# Reshaping a minibinder against a DUF1292 protein

The binder covers a surface made largely of β-strands on a DUF1292 domain-containing protein from Lachnospiraceae. This 68-residue minibinder pairs backbone to backbone with two of them, one near the target's N-terminus and one further along its chain.

Target sequence: MDSNLIVLTDQDGNSVRFELLDIVEYKEDEYAVLYPADGGDDEPVHILRIISENLDVNEAEFEGLDDDELIDTIYQIFRERNDLDD

Starting binder: SLPDPVHVWLRKGHRYDVEVEPLEEDPEEGWSLHLVYVYEYDENDRLVDTYVFLQFVDGNRYIERKLN

Structure prediction before any mutation:
């Protein structure tokens, strides 16, 4: 399976296309790990908390993170799950 | 698990174009509402599907709903 495309809009109205790399579970929460679809080798991943899904209306809610320690923790779990050496 | 209702499964050899249409924006309150169109083309550049999402953005919070 190649990948999943998620499109998010930033505060300036620019659309950013992301490839969903993984869903990481940590302390009863789930986190989406995203990579810019047009990104090169040096782009950072973006991590969002998955707040909820409502299948009755095909809806999902995400929240950006501003806690650097949490971000690093999720990123490290992602790396270990995917056997990355960077 | 993947957030199935709000993503598009990419198919090998297909091409995907994105168009965003603003519906309502309130810059003073910091939120916006958009339609997001994803157009899927096969290897022969024939349009084979269209996906439509309603997207609400408020600061770092995103709510997306697949309309079709």
């Amino acid at each position: 399976m190649d990948s999943n495309l998620i499109v998010l809009t930033d505060q300036d109205g620019n659309s950013v296309r992301f490839e969903l790399l993984d869903i990481v579970e940590y302390k009863e929460d789930e986190y989406a790990v995203l990579y810019p679809a047009d990104g090169g080798d040096d782009e950072p991943v973006h991590i969002l908390r998955i707040i909820s899904e409502n299948l009755d209306v095909n809806e999902a809610e995400f929240e950006g993170l501003d806690d650097d320690e949490l971000i690093d923790t999720i990123y490290q779990i992602f790396r270990e799950r995917n056997d990355l050496d960077d | 698990s993947l957030p199935d209702p709000v993503h598009v499964w990419l198919r090998k050899g297909h091409r995907y174009d994105v168009e965003v249409e603003p519906l309502e924006e309130d810059p003073e309150e910091g939120w916006s509402l958009h339609l997001v169109y994803v157009y899927e083309y096969d290897e022969n550049d024939r349009l084979v599907d269209t996906y439509v999402f309603l997207q609400f953005v408020d600061g770092n919070r995103y709510i997306e709903r697949k309309l079709n």

All structures and binding outcomes here are computed, not measured. Each trial makes one or two replacements in the parent, the best design up to that point.

## Trial 1: P3S

Problem: Binder Pro3, in a loop, rests on target Phe62. Is the binder predicted to be worse than the parent after P3S?

Solution: No, predicted binding is about the same, and the parent stays. Serine only grazes target Glu53, suggesting that the proline's contact is dispensable.

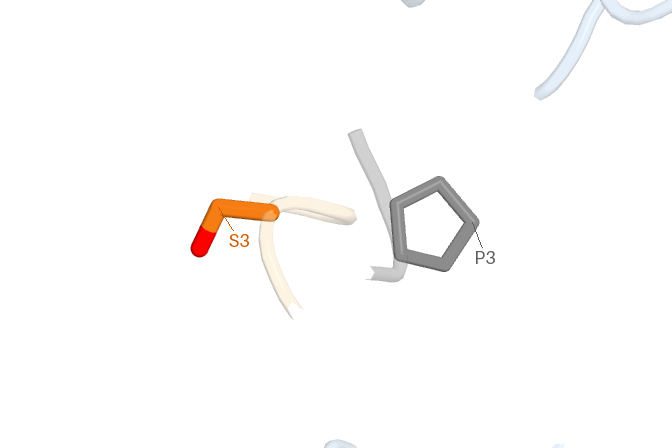
P3S, with the old binder laid onto the new pose, the old side chain gray and the new orange; target residues, blue in other close-ups, are too distant to draw. Each close-up shows one of several predicted models, with close polar atoms joined by dashes; the text follows the consensus of the predictions, so the two can differ.

## Trial 2: K12N

Problem: Binder Lys12, in a loop, brushes target Asp2. Evaluate K12N: is the predicted binder better, worse or equivalent?

Solution: Worse, so Lys12 stays. The variant cannot be placed reliably on the target. Losing a positive charge near an aspartate may matter, but there are no dependable contacts to confirm it.

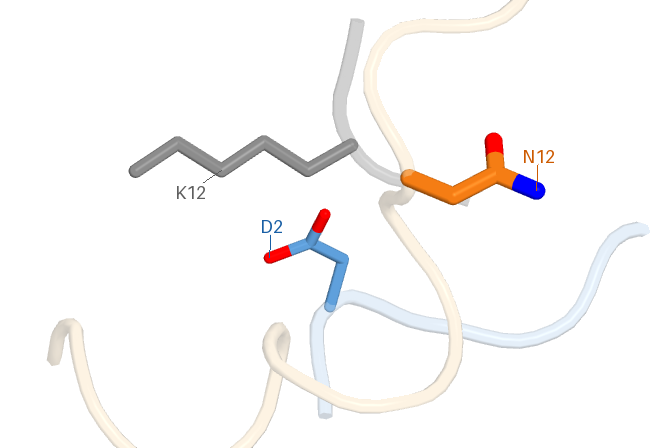
K12N beside target Asp2, with the variant laid onto the parent's pose.

## Trial 3: E64V

Problem: Binder Glu64, in strand 5, shares a backbone hydrogen bond with target Ala60. If we introduce E64V, should we expect improvement?

Solution: Yes, improvement is expected, and this variant becomes the parent. Valine keeps the backbone bond and adds packing against target Phe62. A compact, β-branched hydrophobe probably suits both the strand and its nonpolar neighbours better than a carboxylate does. Elsewhere, binder Val20 meets target Thr9, the backbone of binder Gly30 bonds to target Gln11, and binder His34 shifts its packing from target Thr9 to Gly13.

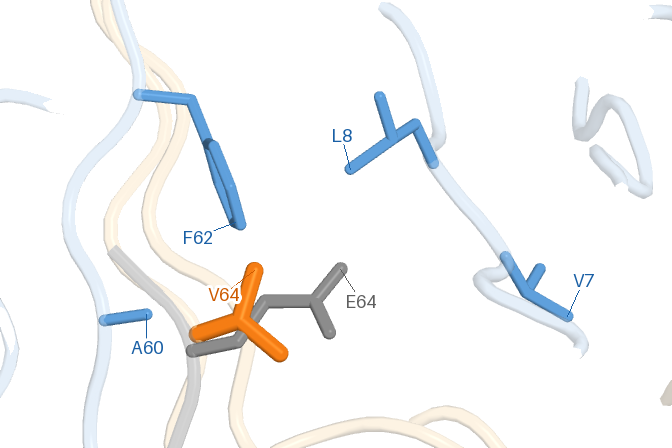
E64V with target Val7, Leu8, Ala60 and Phe62.

## Trial 4: D58E and R65L

Problem: Binder Asp58, in strand 4, hardly reaches target Gln11. Binder Arg65, in strand 5, lies against target Val57 and Glu59, forming a salt bridge with the latter. Do D58E and R65L together gain affinity?

Solution: No, predicted affinity falls, and neither is kept. Glu58 remains marginal, while Leu65 preserves the packing without the salt bridge. The missing charge pair is a plausible cause, though neither replacement is tested alone.

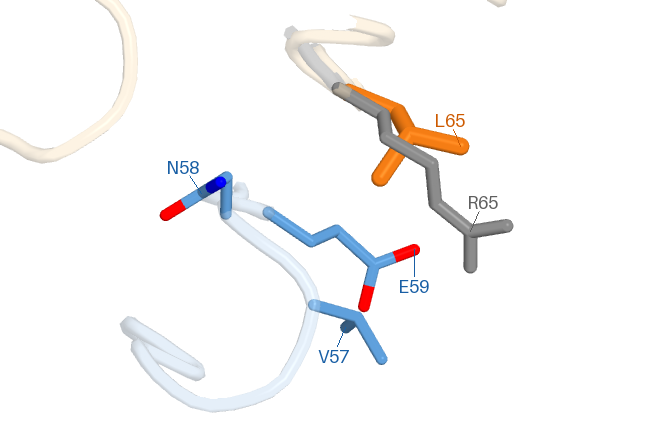
R65L with target Val57, Asn58 and Glu59.

## Trial 5: Y62M

Problem: Binder Tyr62, in strand 5, sits against target Leu8 and Phe62 and pairs with the latter's backbone. Does Y62M make a worse binder than the parent?

Solution: Yes, it is predicted to bind worse, so Tyr62 stays. Methionine retains the backbone bond and the Leu8 contact but loses the packing against target Phe62, and binder contacts around target Thr9 rearrange. A broad aromatic ring probably covers this hydrophobic patch better than a flexible chain.

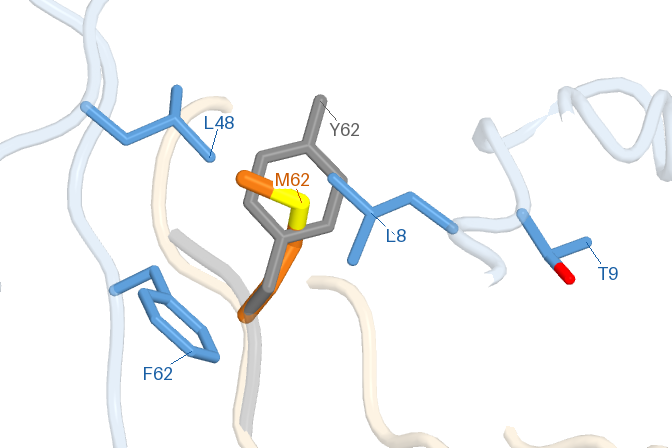
Y62M with target Leu8, Thr9, Leu48 and Phe62.

## Trial 6: H34S and Q55H

Problem: Binder His34, in strand 3, hydrogen-bonds to target Thr9 and touches Gly13. Binder Gln55, in strand 4, contacts target Leu8 and bonds to the Val7 and Thr9 backbones and the Thr9 side chain. Evaluate H34S with Q55H: better, worse or equivalent?

Solution: Worse in the prediction, and the parent stands. Ser34 has no lasting contact. His55 packs against target Val7 and Leu8 and keeps the Val7 bond, but neither new residue bonds to target Thr9. That loss may explain the decline, although the two replacements' effects cannot be separated.

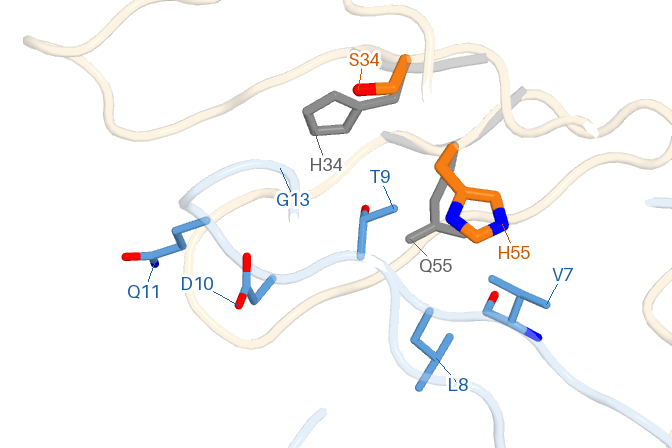
H34S and Q55H with target Val7 through Gln11, and Gly13.

## Trial 7: S1N

Problem: Binder Ser1, at the start of the chain, has no consistent target partner. Should we expect S1N to improve the binder?

Solution: No, expect no meaningful change, and Ser1 stays. Asparagine finds no regular partner either, which fits a neutral outcome.

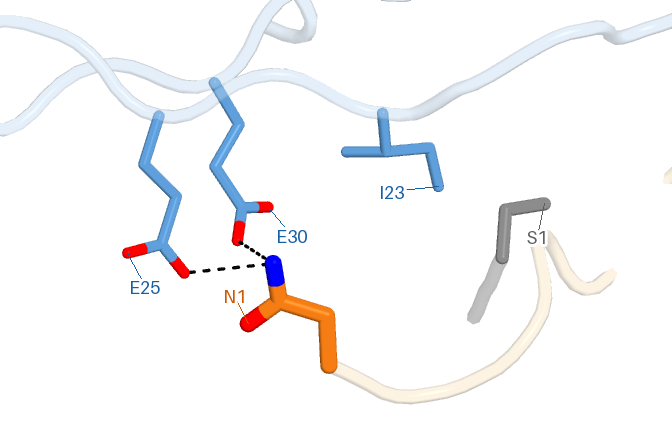
S1N near target Ile23, Glu25 and Glu30, with the old binder laid onto the new pose.

## Trial 8: Q55F

Problem: Binder Gln55 hydrogen-bonds to target Val7 and Thr9 while touching Leu8. Is Q55F a gain-of-affinity replacement?

Solution: No, predicted affinity drops sharply, and Gln55 stays. No trustworthy bound arrangement emerges. Phenylalanine cannot supply the amide's hydrogen bonds, and its ring may crowd the target backbone.

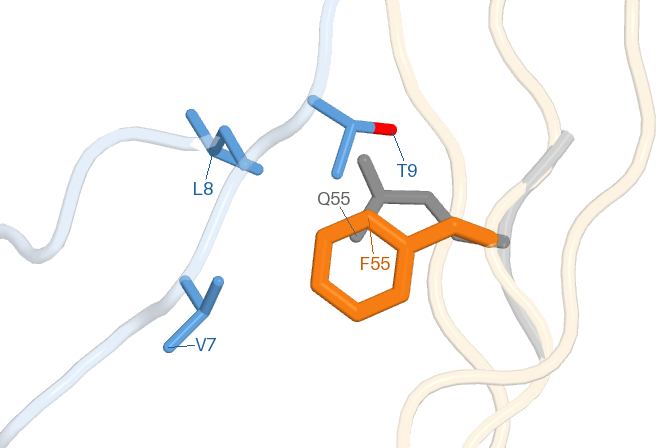
Q55F with target Val7, Leu8 and Thr9, the variant laid onto the parent's pose.

## Trial 9: V36K

Problem: Binder Val36, in strand 3, leans on target Val7. Is the binder worse than the parent after V36K?

Solution: Yes, modelled binding is worse, so Val36 stays. Lysine still touches target Val7 and adds a hydrogen bond to its backbone. Despite gains elsewhere, binder Val20, Gly30 and His34 lose contacts with target Thr9, Gln11 and Gly13, respectively. A long, charged side chain may unsettle the fit around this nonpolar spot.

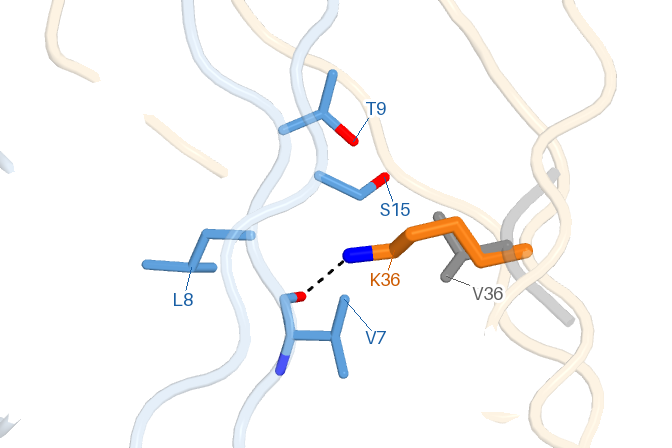
V36K with target Val7, Leu8, Thr9 and Ser15.

## Trial 10: L10S

Problem: Binder Leu10, in strand 1, pairs with the backbone of target Ser3 and packs against Ser3 and Leu5. Evaluate L10S: better, worse or equivalent?

Solution: Equivalent in predicted binding, so Leu10 stays. Serine preserves the pairing and trades the packing for further hydrogen bonds to target Ser3, while binder Tyr16 picks up target Leu5. These changes may offset one another.

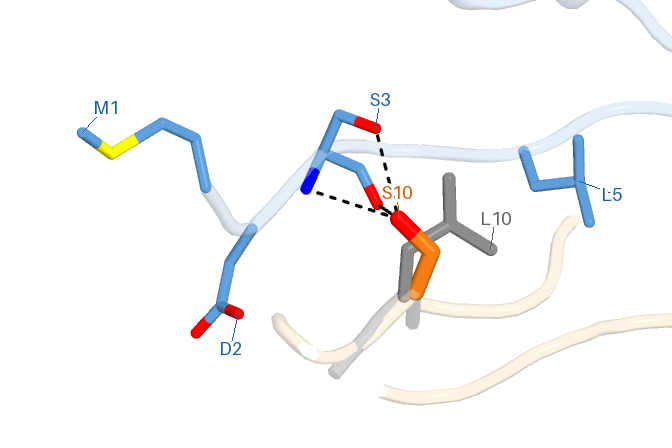
L10S with target Met1, Asp2, Ser3 and Leu5.

## Trial 11: Q55E and R65P

Problem: Binder Gln55 bonds to target Val7 and Thr9, while binder Arg65 touches target Val57 and forms a salt bridge with Glu59. If we introduce Q55E and R65P, should we expect improvement?

Solution: No, expect a large decline, and neither is kept. The modelled complex is too uncertain to read contacts from. Glutamate lacks the amide's hydrogen-bond donor and adds negative charge near an acidic target. Proline cannot form the salt bridge and may distort strand 5. Either or both could be responsible.

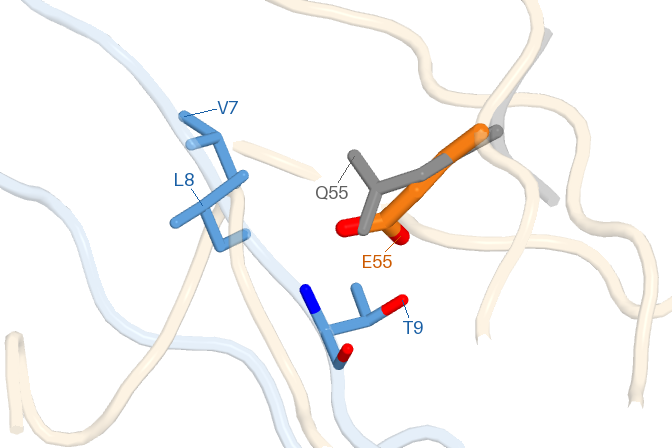
Q55E with target Val7, Leu8 and Thr9, the variant laid onto the parent's pose.

## Trial 12: E25V

Problem: Binder Glu25, in strand 2, makes glancing contact with target Gln11. Is E25V a gain-of-affinity replacement?

Solution: No, computed affinity is essentially unchanged, and the parent stays. Valine is just as peripheral, so the position probably contributes little.

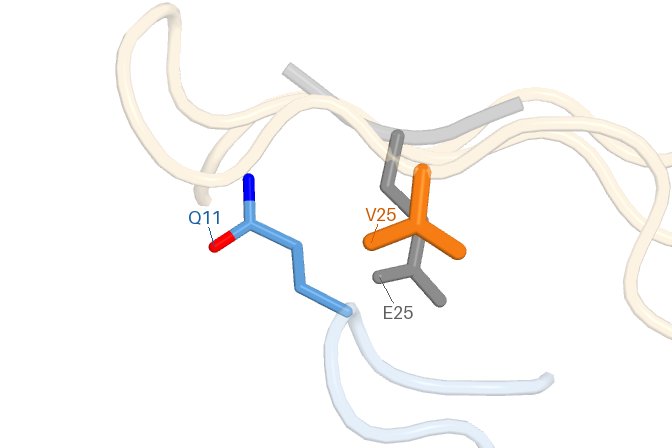
E25V beside target Gln11.

## Trial 13: V64L

Problem: Binder Val64 pairs with the backbone of target Ala60 and touches Phe62. Does V64L leave the binder worse than the parent?

Solution: Yes, it is predicted to bind worse, so Val64 stays. Leucine keeps both contacts and also reaches target Leu8, while binder His34 loses target Gly13. The contacts offer no clear explanation, but valine's stronger preference for strands may count for more than extra reach.

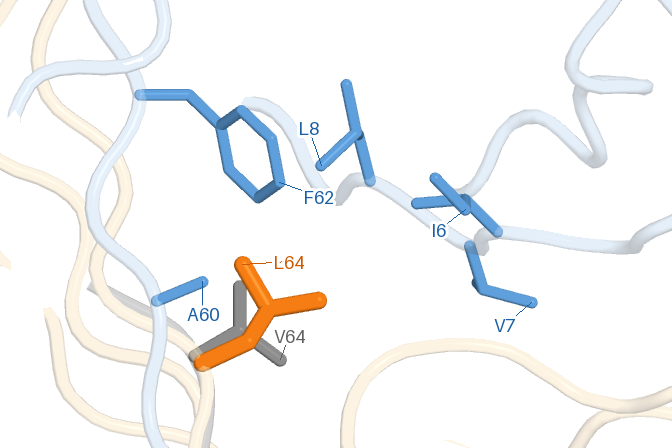
V64L with target Ile6, Val7, Leu8, Ala60 and Phe62.

## Trial 14: H7I

Problem: Binder His7, in the loop before strand 1, touches and hydrogen-bonds to target Asn4. Evaluate H7I: better, worse or equivalent?

Solution: Far better in predicted binding, and this variant becomes the parent. Isoleucine gives up the hydrogen bond but packs against both target Asn4 and Ile6. Covering the hydrophobic Ile6 plausibly outweighs the lost bond. Other contacts shift too: the binder's first three residues gain contacts with target Glu30, Ile23 and Leu20, while the losses include binder Val64's packing against target Phe62.

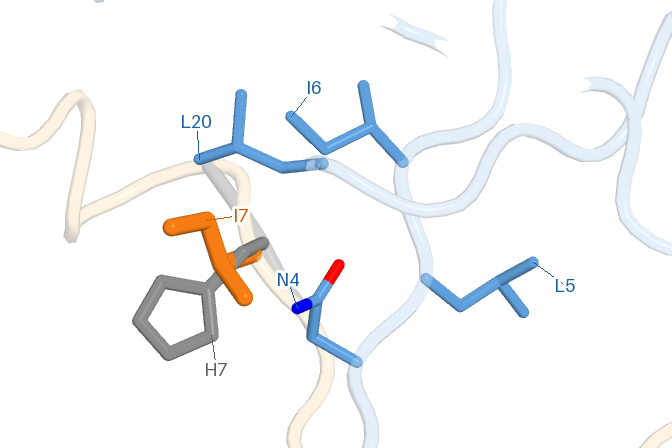
H7I with target Asn4, Leu5, Ile6 and Leu20.

## Trial 15: W9R

Problem: Binder Trp9, in strand 1, lies against target Asn4. If we introduce W9R, should we expect improvement?

Solution: No, expect much the same binding, and Trp9 stays. Arginine only skims target Ser3 and Asn4, and the binder's N-terminus sheds some contacts. The large ring appears dispensable.

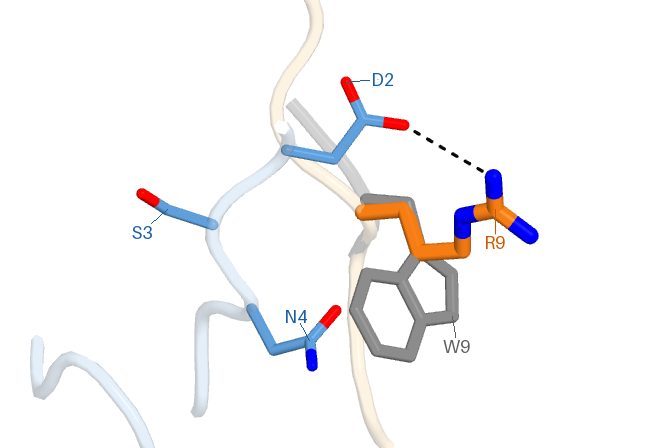
W9R with target Asp2, Ser3 and Asn4.

## Trial 16: Y16L and K66R

Problem: Binder Tyr16, in strand 2, bonds through its backbone to target Arg17. Binder Lys66, in strand 5, pairs with the backbone of target Asn58. Do Y16L and K66R together gain affinity?

Solution: Yes, predicted affinity improves, and both are carried forward. The backbone bonds persist, and Leu16 adds packing against target Leu5. Binder Trp9 and Lys12 gain contacts at the target's N-terminus, while binder Pro3 and Leu10 lose some packing. The leucine contact is a plausible contributor, but neither replacement can be credited alone.

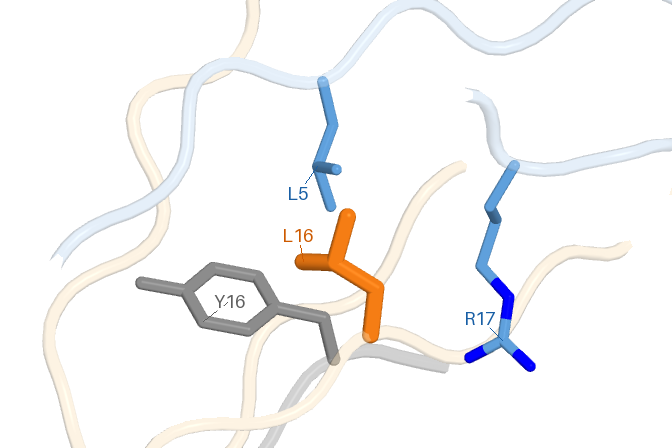
Y16L with target Leu5 and Arg17.

## The resulting design

The best design overall carries H7I, Y16L, E64V and K66R. It is predicted to bind far better than the start, with a confidently modelled interface.

Final binder: SLPDPVIVWLRKGHRLDVEVEPLEEDPEEGWSLHLVYVYEYDENDRLVDTYVFLQFVDGNRYIVRRLN

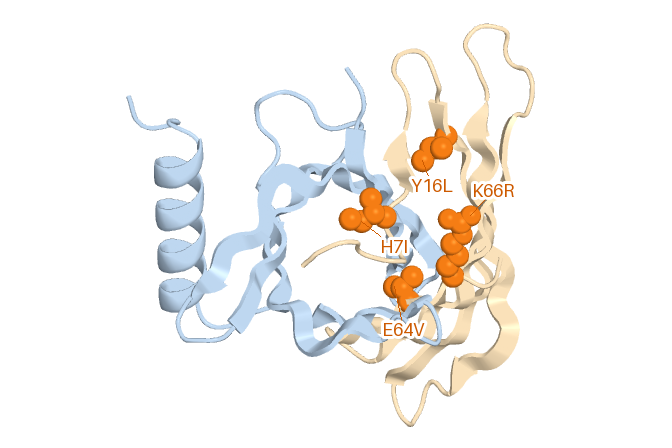
The whole final complex, with the target pale blue, the binder pale orange and side chains that differ from the start as orange spheres.

## What this target wants

The predictions favor a binder that pairs with the target backbone at Ser3 and Leu5, and again at Asn58, Ala60 and Phe62, with well-fitted hydrophobic side chains alongside. On the binder, that means isoleucine at 7 against target Ile6, aromatic tyrosine at 62 over target Leu8 and Phe62, and valine at 36 and 64. Leucine at 16 and arginine at 66 are favored as a pair.

They also favor keeping certain polar binder residues, above all Gln55, whose amide bonds to the target backbone around Thr9. Lys12 near target Asp2 is preferred to asparagine. His34 beside target Thr9 and Arg65 opposite target Glu59 look useful, though that evidence comes from paired replacements. Binder positions 1, 3, 9, 10 and 25 each tolerate the one alternative tried.

The predictions argue against phenylalanine in place of the amide at 55, lysine at 36, methionine at 62, and glutamate or leucine at 64, even where the side chain makes an additional contact.